The target was a bacterial putative transcriptional regulator with C-terminal CBS domains.

Target sequence, possibly a single domain: MTNSTVQIVNQNIKNYRIANGLTQEKLADLCNISRDYISEIERGKKFPSLKRLFVIAEAMGIEAYKLLM

Starting antibody Fv, with heavy and light chains each numbered sequentially: VH: EVQLVESGGGLVQPGGSLRLSCAASGFTFSKYFMNWVRQAPGKGLEWVGEISPGSTTPTTHYAESVKGRFTISRDDSKNSLYLQMNSLKTEDTAVYYCARENGDSSEFSDEEERKAPWGQGTTVTVSS VL: DIVMTQTPLSLSVTPGQPASISCKSSQSVLGLDGYNYLNWVLQKPGQSPQRLIYEASNRDSGVPDRFSGSGSGTDFTLKISRVEAEDVGVYYCMQNLLTTTFGQGTKLEIK

The two are predicted to dock like this:
């Protein structure tokens, strides 16, 4: 399935993180994942599982479907 | 080396309450989704619910059959998972298993971290 | 909720013969990451469940080569190429895309 969906999700994670005033380190701490993993997700090098995506969205206070748009 | 040990099962009357515990060791408990799964006597496996990793407000989800009566919680400092069961019914009689969900394939490369171990279970009997 | 339907629900097999179990989901269990969130779990008599297959086709470490999983999306199959006495038990398919649901189970017996 499509690389463009992956790019949309990864860019949205970054944009919402910045909009919430969160550093990569703080978001990673809230999600109990490594800061490097957040960085790799935002750079498009890795893609989280669907459940992990929901944890990231919850940490930023948004509905997960918004990361897919 | 990964161990999950359930405790707190027993005999309780309908309408009563019971709290189950699952003690985890041999892995970084705080990183994993954790599940409760039950099995009524002579029946198949039934998912009870899950709790996400997360430091402040872990997300929980429940099977419809237990929603509003059961509460899953975790204490990462004690490597422990809990199931608070209220308003118990005879149909809640089962062996209750604690199960670790496998690590995310894109995050975890170690084969052991990608396994999904189960505990040995604790028995809850709801009977008058 | 994603409903998981197994067929058959019971299977009696002569040792050394193959076995095949079908699992169908009411909705796709293929994630956006390209993985099928479909697992096969075995519960041997008197034991706790143990996972055999994850991501539809990957054997857990220590699972014999005679077990193989296949399928994608909504249709999945577990095959045992040569059934052995130690394979008796109840086999469950299980999806864990968002929530978790189990199939009804397939009881494998030796005849």
């Amino acid at each position: 399935m499509t690389n463009s969906t992956v790019q949309i999700v990864n860019q949205n994670i970054k944009n919402y993180r910045i909009a919430n005033g969160l550093t990569q380190e703080k978001l990673a701490d809230l999600c109990n994942i490594s800061r490097d993993y957040i960085s790799e997700i935002e750079r498009g090098k890795k893609f989280p599982s669907l459940k992990r995506l929901f944890v990231i969205a919850e940490a930023m206070g948004i509905e997960a479907y918004k990361l897919l748009m | 080396e990964v161990q999950l040990v359930e405790s707190g099962g027993g005999l309780v009357q309908p309408g009563g309450s019971l709290r189950l515990s699952c003690a985890a060791s041999g892995f970084t408990f705080s990183k994993y989704f954790m599940n409760w799964v039950r099995q009524a006597p002579g029946k198949g496996l039934e998912w009870v619910g899950e709790i996400s990793p997360g430091s402040t407000t872990p997300t929980t989800h429940y099977a419809e059959s237990v929603k509003g009566r059961f509460t899953i919680s975790r204490d990462d400092s004690k490597n422990s998972l809990y199931l608070q069961m209220n308003s118990l019914k005879t149909e809640d009689t089962a062996v209750y298993y604690c199960a670790r969900e496998n690590g995310d394939s894109s995050e975890f490369s170690d084969e052991e971290e990608r396994k999904a171990p189960w505990g040995q279970g604790t028995t809850v009997t709801v009977s008058s | 909720d994603i409903v998981m339907t197994q067929t058959p629900l019971s299977l009696s097999v002569t040792p050394g013969q193959p076995a095949s179990i079908s699992c169908k989901s009411s909705q796709s269990v293929l994630g956006l990451d390209g993985y099928n969130y479909l697992n096969w779990v075995l519960q041997k008599p008197g034991q706790s469940p143990q996972r055999l297959i994850y991501e539809a086709s990957n054997r857990d470490s220590g699972v014999p080569d005679r077990f193989s999983g296949s399928g994608s999306g909504t249709d999945f199959t577990l095959k045992i190429s040569r059934v052995e006495a130690e394979d008796v038990g109840v086999y469950y398919c299980m999806q864990n895309l968002l929530t978790t649901t189990f199939g009804q189970g397939t009881k494998l017996e030796i005849k």

All structures and changes in binding described here were predicted, not measured.

Predicted binding after light L97W remained comparable to that of the starting design, which stayed the current lead. Leucine and tryptophan at this CDR-L3 position both lay against target L50, so the larger side chain found no new partner. Elsewhere, hydrogen bonds from heavy D104 to target S49 and from heavy S106 to target Y37 were lost.

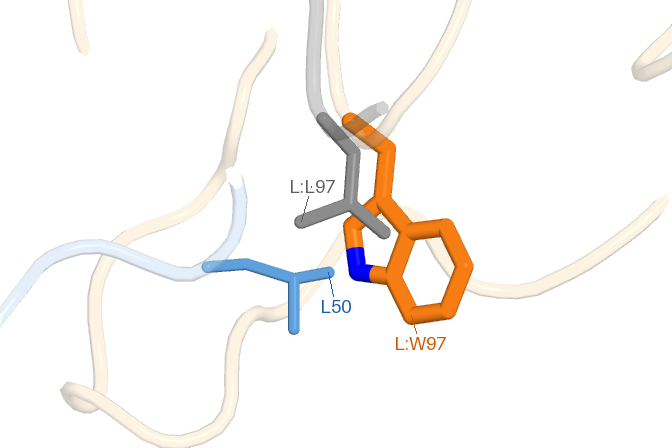
Light L97W beside target L50, with the old side chain in gray, the new one in orange and the target in blue. In every panel, a dashed line is a polar contact in that particular model; the text follows the consensus of the predictions, so the two can differ.

Bearing heavy P53S/E107D, the antibody was predicted to bind with essentially unchanged strength. In CDR-H2, proline had rested on target V55, whereas serine only grazed V55 and R52. In CDR-H3, the shorter aspartate still reached target Y37 but gave up the glutamate's packing on I33 and its salt bridge to R52, which suggested that this bridge was dispensable.

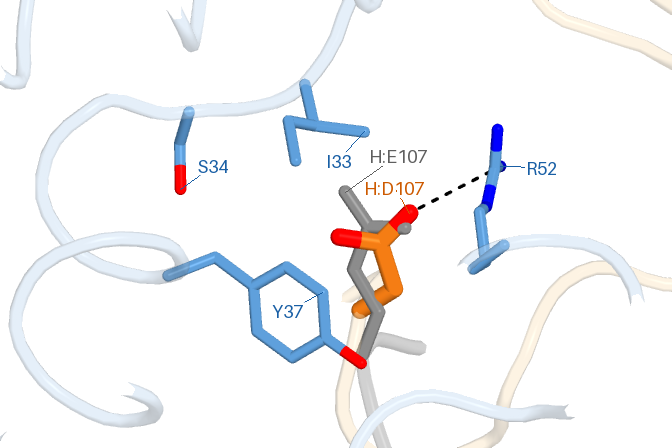
Heavy E107D with target I33, S34, Y37 and R52.

Heavy E101Q with light L98Y yielded a modelled binder equivalent to the current lead. Glutamine in CDR-H3 stayed against target K51 but, being uncharged, could not keep the salt bridge. Tyrosine in CDR-L3 reproduced the leucine's contacts with target L50 and F54 and its backbone hydrogen bond to K51.

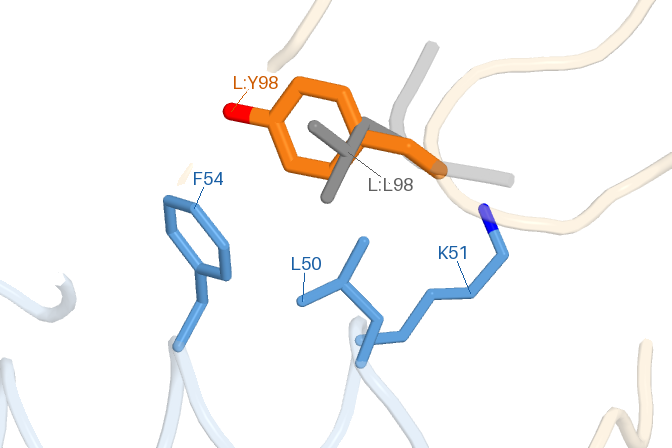
Light L98Y with target L50, K51 and F54.

Heavy E107Y was predicted to be highly beneficial for binding, and this mutant became the current lead. Tyrosine kept the contacts with target I33 and Y37 and exchanged the R52 salt bridge for a hydrogen bond to the backbone of S34. An aromatic ring probably suited the isoleucine and tyrosine surface better than either acidic side chain had. Nearby contacts shifted too: heavy N102 and G103 gained backbone hydrogen bonds to target R52 and S49, respectively, while heavy K31 lost its own to R52.

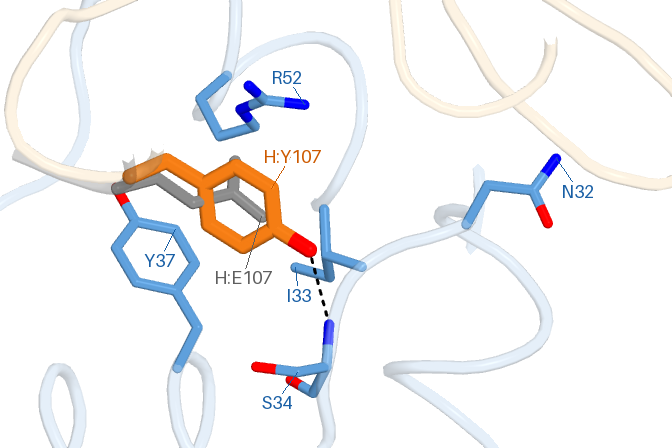
Heavy E107Y with target N32, I33, S34, Y37 and R52.

After heavy S55T/T56N, the antibody showed parity in computed affinity with the current lead. Position 55 of CDR-H2 kept its hydrogen bond with target L30, a link between two backbones that did not directly involve the side chain. Heavy T56 had made no consistent contact, and its replacement only brushed target L30.

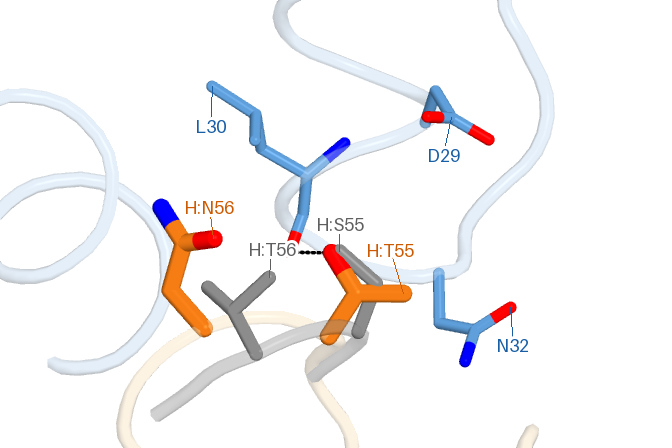
Heavy S55T/T56N with target D29, L30 and N32.

Predicted binding after heavy S55T alone also remained comparable. This time the backbone bond with target L30 was absent, and the threonine sat loosely near D29, L30 and N32. With similar outcomes whether the bond was present or not, it seemed to contribute little.

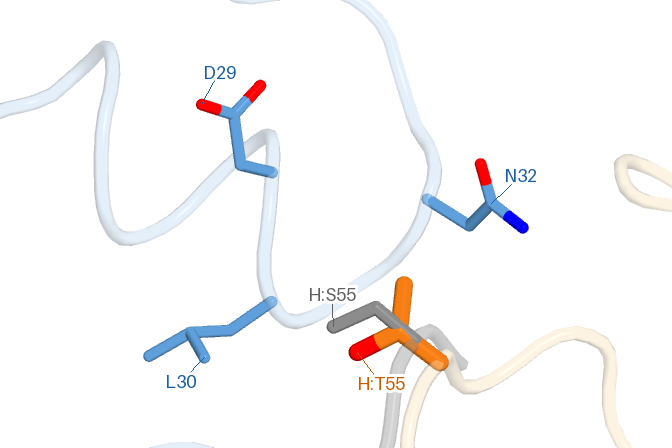
Heavy S55T with target D29, L30 and N32.

Bearing heavy G103Y and light D33L, the antibody was expected to bind far less strongly. The CDR-H3 glycine had made a backbone hydrogen bond to target S49, and the CDR-L1 aspartate had lain against target F47. The mutant could not be placed reliably on the target, so there were no new contacts to interpret. A bulky ring in place of glycine may have distorted the loop, but either change could have been responsible.

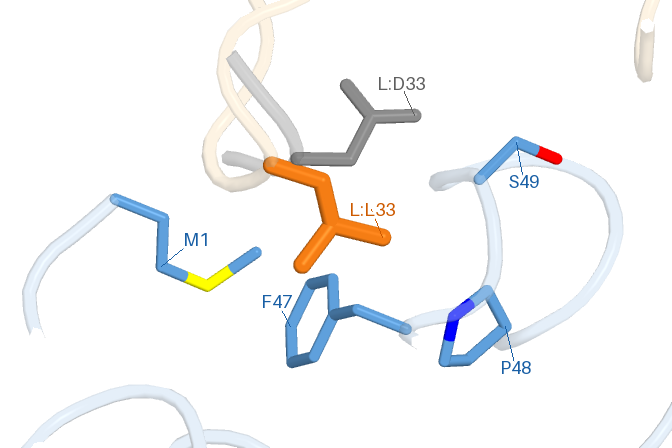
Light D33L, laid onto the earlier design's pose, with target M1, F47, P48 and S49.

Heavy S106E yielded a binder predicted to match the current lead. This CDR-H3 position kept its backbone hydrogen bond to target K46, and the glutamate added a bond to the backbone of F47. The extra contact brought no clear benefit, and the current lead stayed as it was.

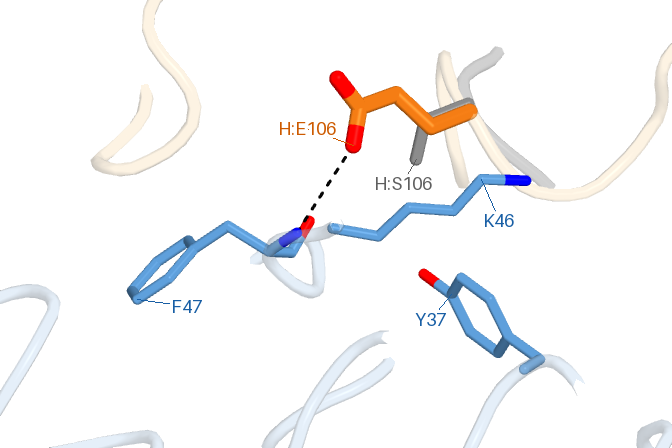
Heavy S106E with target Y37, K46 and F47.

Heavy K31R with light L98H was predicted to be severely detrimental to binding, and the antibody adopted a different pose. In CDR-H1, lysine had only skimmed target N32 and R52, whereas arginine lay against L30 and hydrogen-bonded to its backbone. Light L98 had contacted target L50, K51 and F54, with a backbone bond to K51, but histidine held no lasting contact. The more polar ring may have fitted poorly on a patch that had accepted leucine and tyrosine, although the two changes were not tested separately.

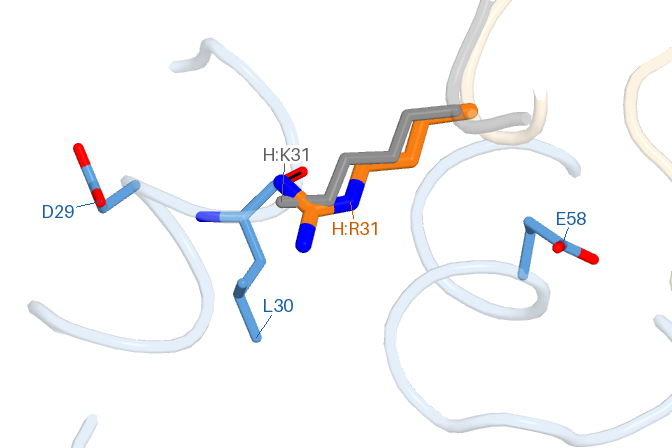
Heavy K31R, with the old binder laid onto the new pose, near target D29, L30 and E58.

After heavy F33I, the antibody showed a large loss in predicted affinity. This CDR-H1 phenylalanine had packed against target K51 and V55, and with isoleucine no dependable pose emerged. Because this was a single change, it marked the position as important. The flat ring probably covered the valine and the lysine's hydrocarbon stem in a way that a smaller, branched side chain could not.

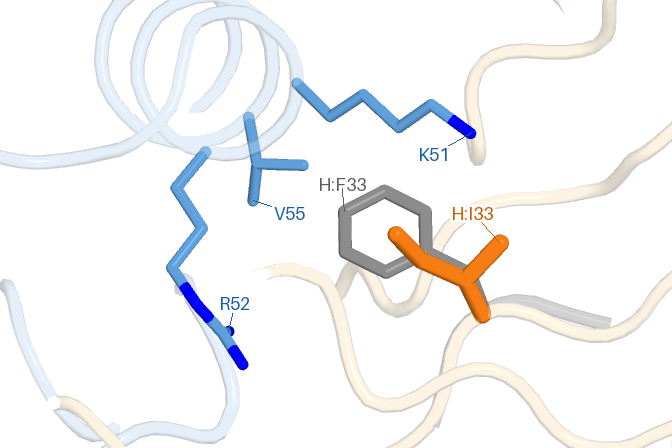
Heavy F33I with target K51, R52 and V55.

Modelled binding after heavy S55N remained comparable to that of the current lead. Asparagine retained the serine's backbone bond with target L30, added hydrogen bonds to D29 and its backbone, and leaned on N32. Heavy F33 and Y107 also gained contact with target R52. The contacts did not explain why this richer network brought no gain.

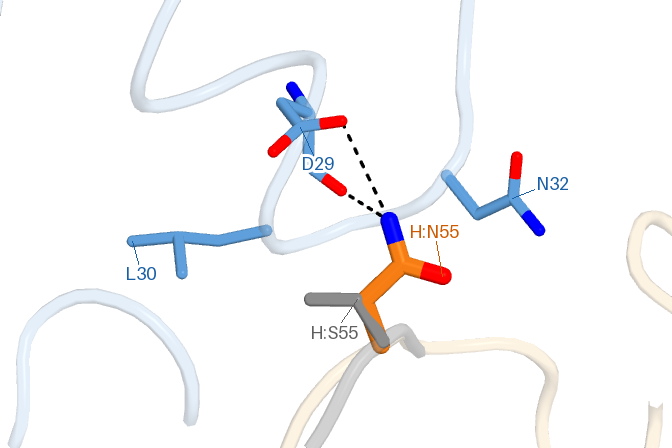
Heavy S55N with target D29, L30 and N32.

Bearing heavy S30K/S106E, the antibody was predicted to bind more strongly, and both changes joined heavy E107Y in the current lead. In CDR-H1, serine had scarcely reached target N32, while the longer lysine packed against it. The glutamate again kept the backbone bond to target K46 and added one to the F47 backbone. Since heavy S106E alone had been neutral, the gain probably came from the lysine or from the two changes together.

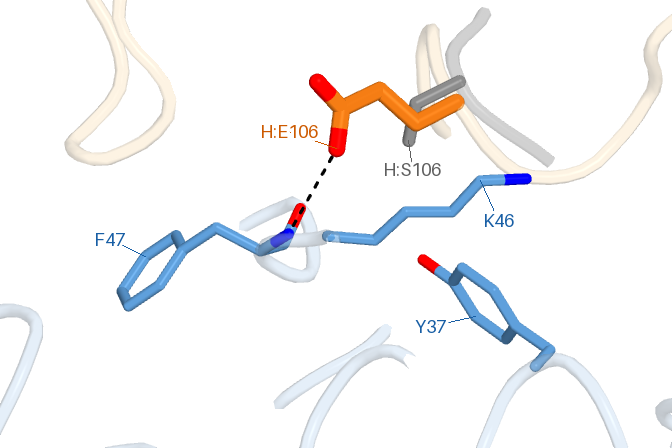
Heavy S106E beside target Y37, K46 and F47.

Heavy K30R/E106G yielded a looser binder in the predictions. Arginine stayed against target N32 and added a hydrogen bond to it, while glycine kept the backbone bond to target K46 but lost the bond to F47. Serine had also lacked that bond at no evident cost relative to glutamate, so the flexibility of glycine or the replacement of lysine may have mattered more.

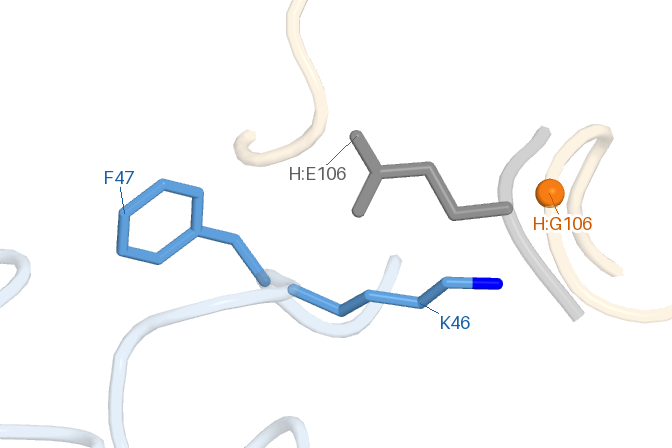
Heavy E106G with target K46 and F47.

Heavy D104E with light L98R was computed to be strongly detrimental, and no credible binding arrangement was found. The CDR-H3 aspartate had hydrogen-bonded to target Y37, touched S49 and formed a salt bridge with R52, while the leucine had covered target L50, K51 and F54. An extra methylene could have misplaced the acid, and arginine would have brought positive charge to a hydrophobic patch beside a lysine. Either or both could have caused the loss.

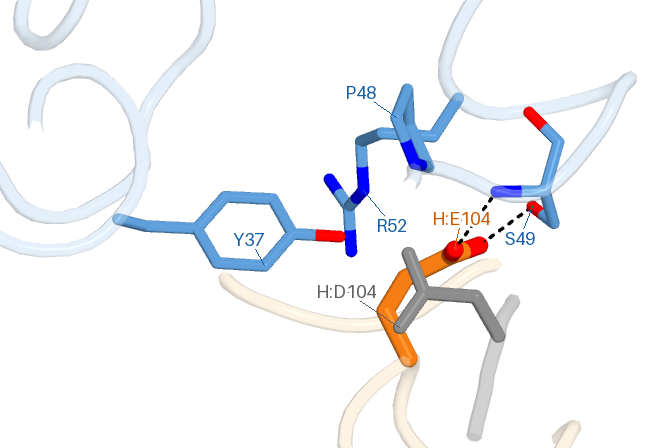
Heavy D104E with target Y37, P48, S49 and R52.

After light L32Y/D33N, the antibody showed a gain in predicted affinity, and this mutant became the current lead. Both original CDR-L1 residues had simply rested on target F47. Tyrosine reached a broader, largely nonpolar surface formed by target T5, V6, V9, P48 and L53, and hydrogen-bonded to the P48 backbone. Asparagine stayed on target F47 and bonded to the backbones of F47 and P48, plausibly because its amide, unlike a carboxylate, could donate hydrogen bonds. Elsewhere, heavy D104 switched its hydrogen bond from target Y37 to S49, and light L98 lost contact with target L50. The gain could not be assigned to either change alone.

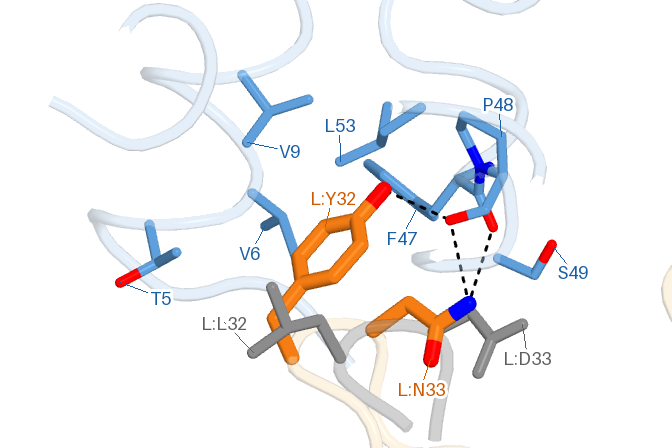
Light L32Y/D33N with target T5, V6, V9, F47, P48, S49 and L53.

Predicted binding after heavy F108S with light Y32L deteriorated. The CDR-H3 phenylalanine had made only glancing contact with target R52, and serine made none that persisted. The restored leucine withdrew from the tyrosine's broad surface to target F47, and light N33 lost its bond to the target P48 backbone, although light L98 regained target L50. This was consistent with an important role for light Y32, but a cost from the heavy chain change could not be excluded.

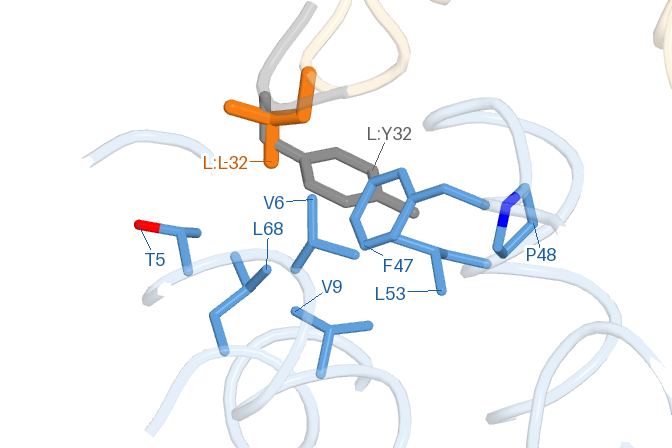
Light Y32L with target T5, V6, V9, F47, P48, L53 and L68.

The best design overall carried heavy S30K/S106E/E107Y and light L32Y/D33N. It had a confidently modelled interface and was predicted to bind far better than the starting antibody.

Final sequence: VH: EVQLVESGGGLVQPGGSLRLSCAASGFTFKKYFMNWVRQAPGKGLEWVGEISPGSTTPTTHYAESVKGRFTISRDDSKNSLYLQMNSLKTEDTAVYYCARENGDSEYFSDEEERKAPWGQGTTVTVSS VL: DIVMTQTPLSLSVTPGQPASISCKSSQSVLGYNGYNYLNWVLQKPGQSPQRLIYEASNRDSGVPDRFSGSGSGTDFTLKISRVEAEDVGVYYCMQNLLTTTFGQGTKLEIK

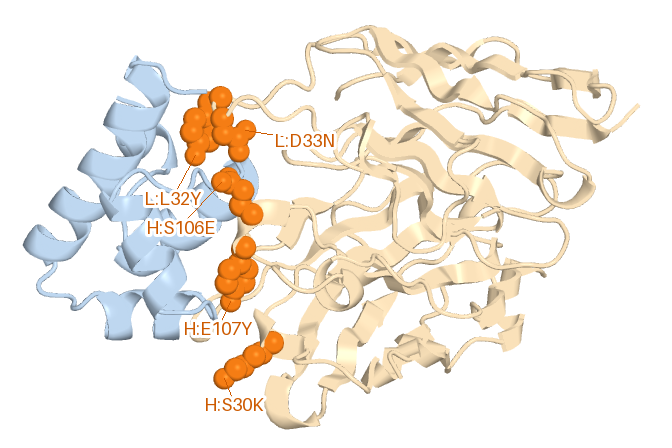
The whole final complex, with the target in pale blue, the antibody in pale orange and the side chains that differ from the start as orange spheres.

Against this target, the predictions favored aromatic side chains that covered nonpolar surface while also hydrogen-bonding to the target backbone. The clearest case was heavy Y107, on target I33 and Y37 with a bond to S34. Light Y32, paired with the amide of light N33, played a similar part around target V6, V9, F47, P48 and L53. At target K51, the models favored the ring of heavy F33, which also covered target V55, and a leucine or tyrosine at light 98, next to target F54.

Acidic residues complemented the target's positive charges, with heavy E50 and E101 at target K51 and heavy D104 at target R52, although the charge at heavy 101 appeared dispensable. Heavy K30 and E106 were favored as a pair, while extra bulk at light 97 and extra hydrogen bonds at heavy 55 made little difference. The predictions argued most directly against replacing heavy F33 with isoleucine. On the evidence of paired changes only, they also discouraged histidine or arginine at light 98, leucine at light 33, bulk at heavy 103, a longer acid at heavy 104 and glycine at heavy 106.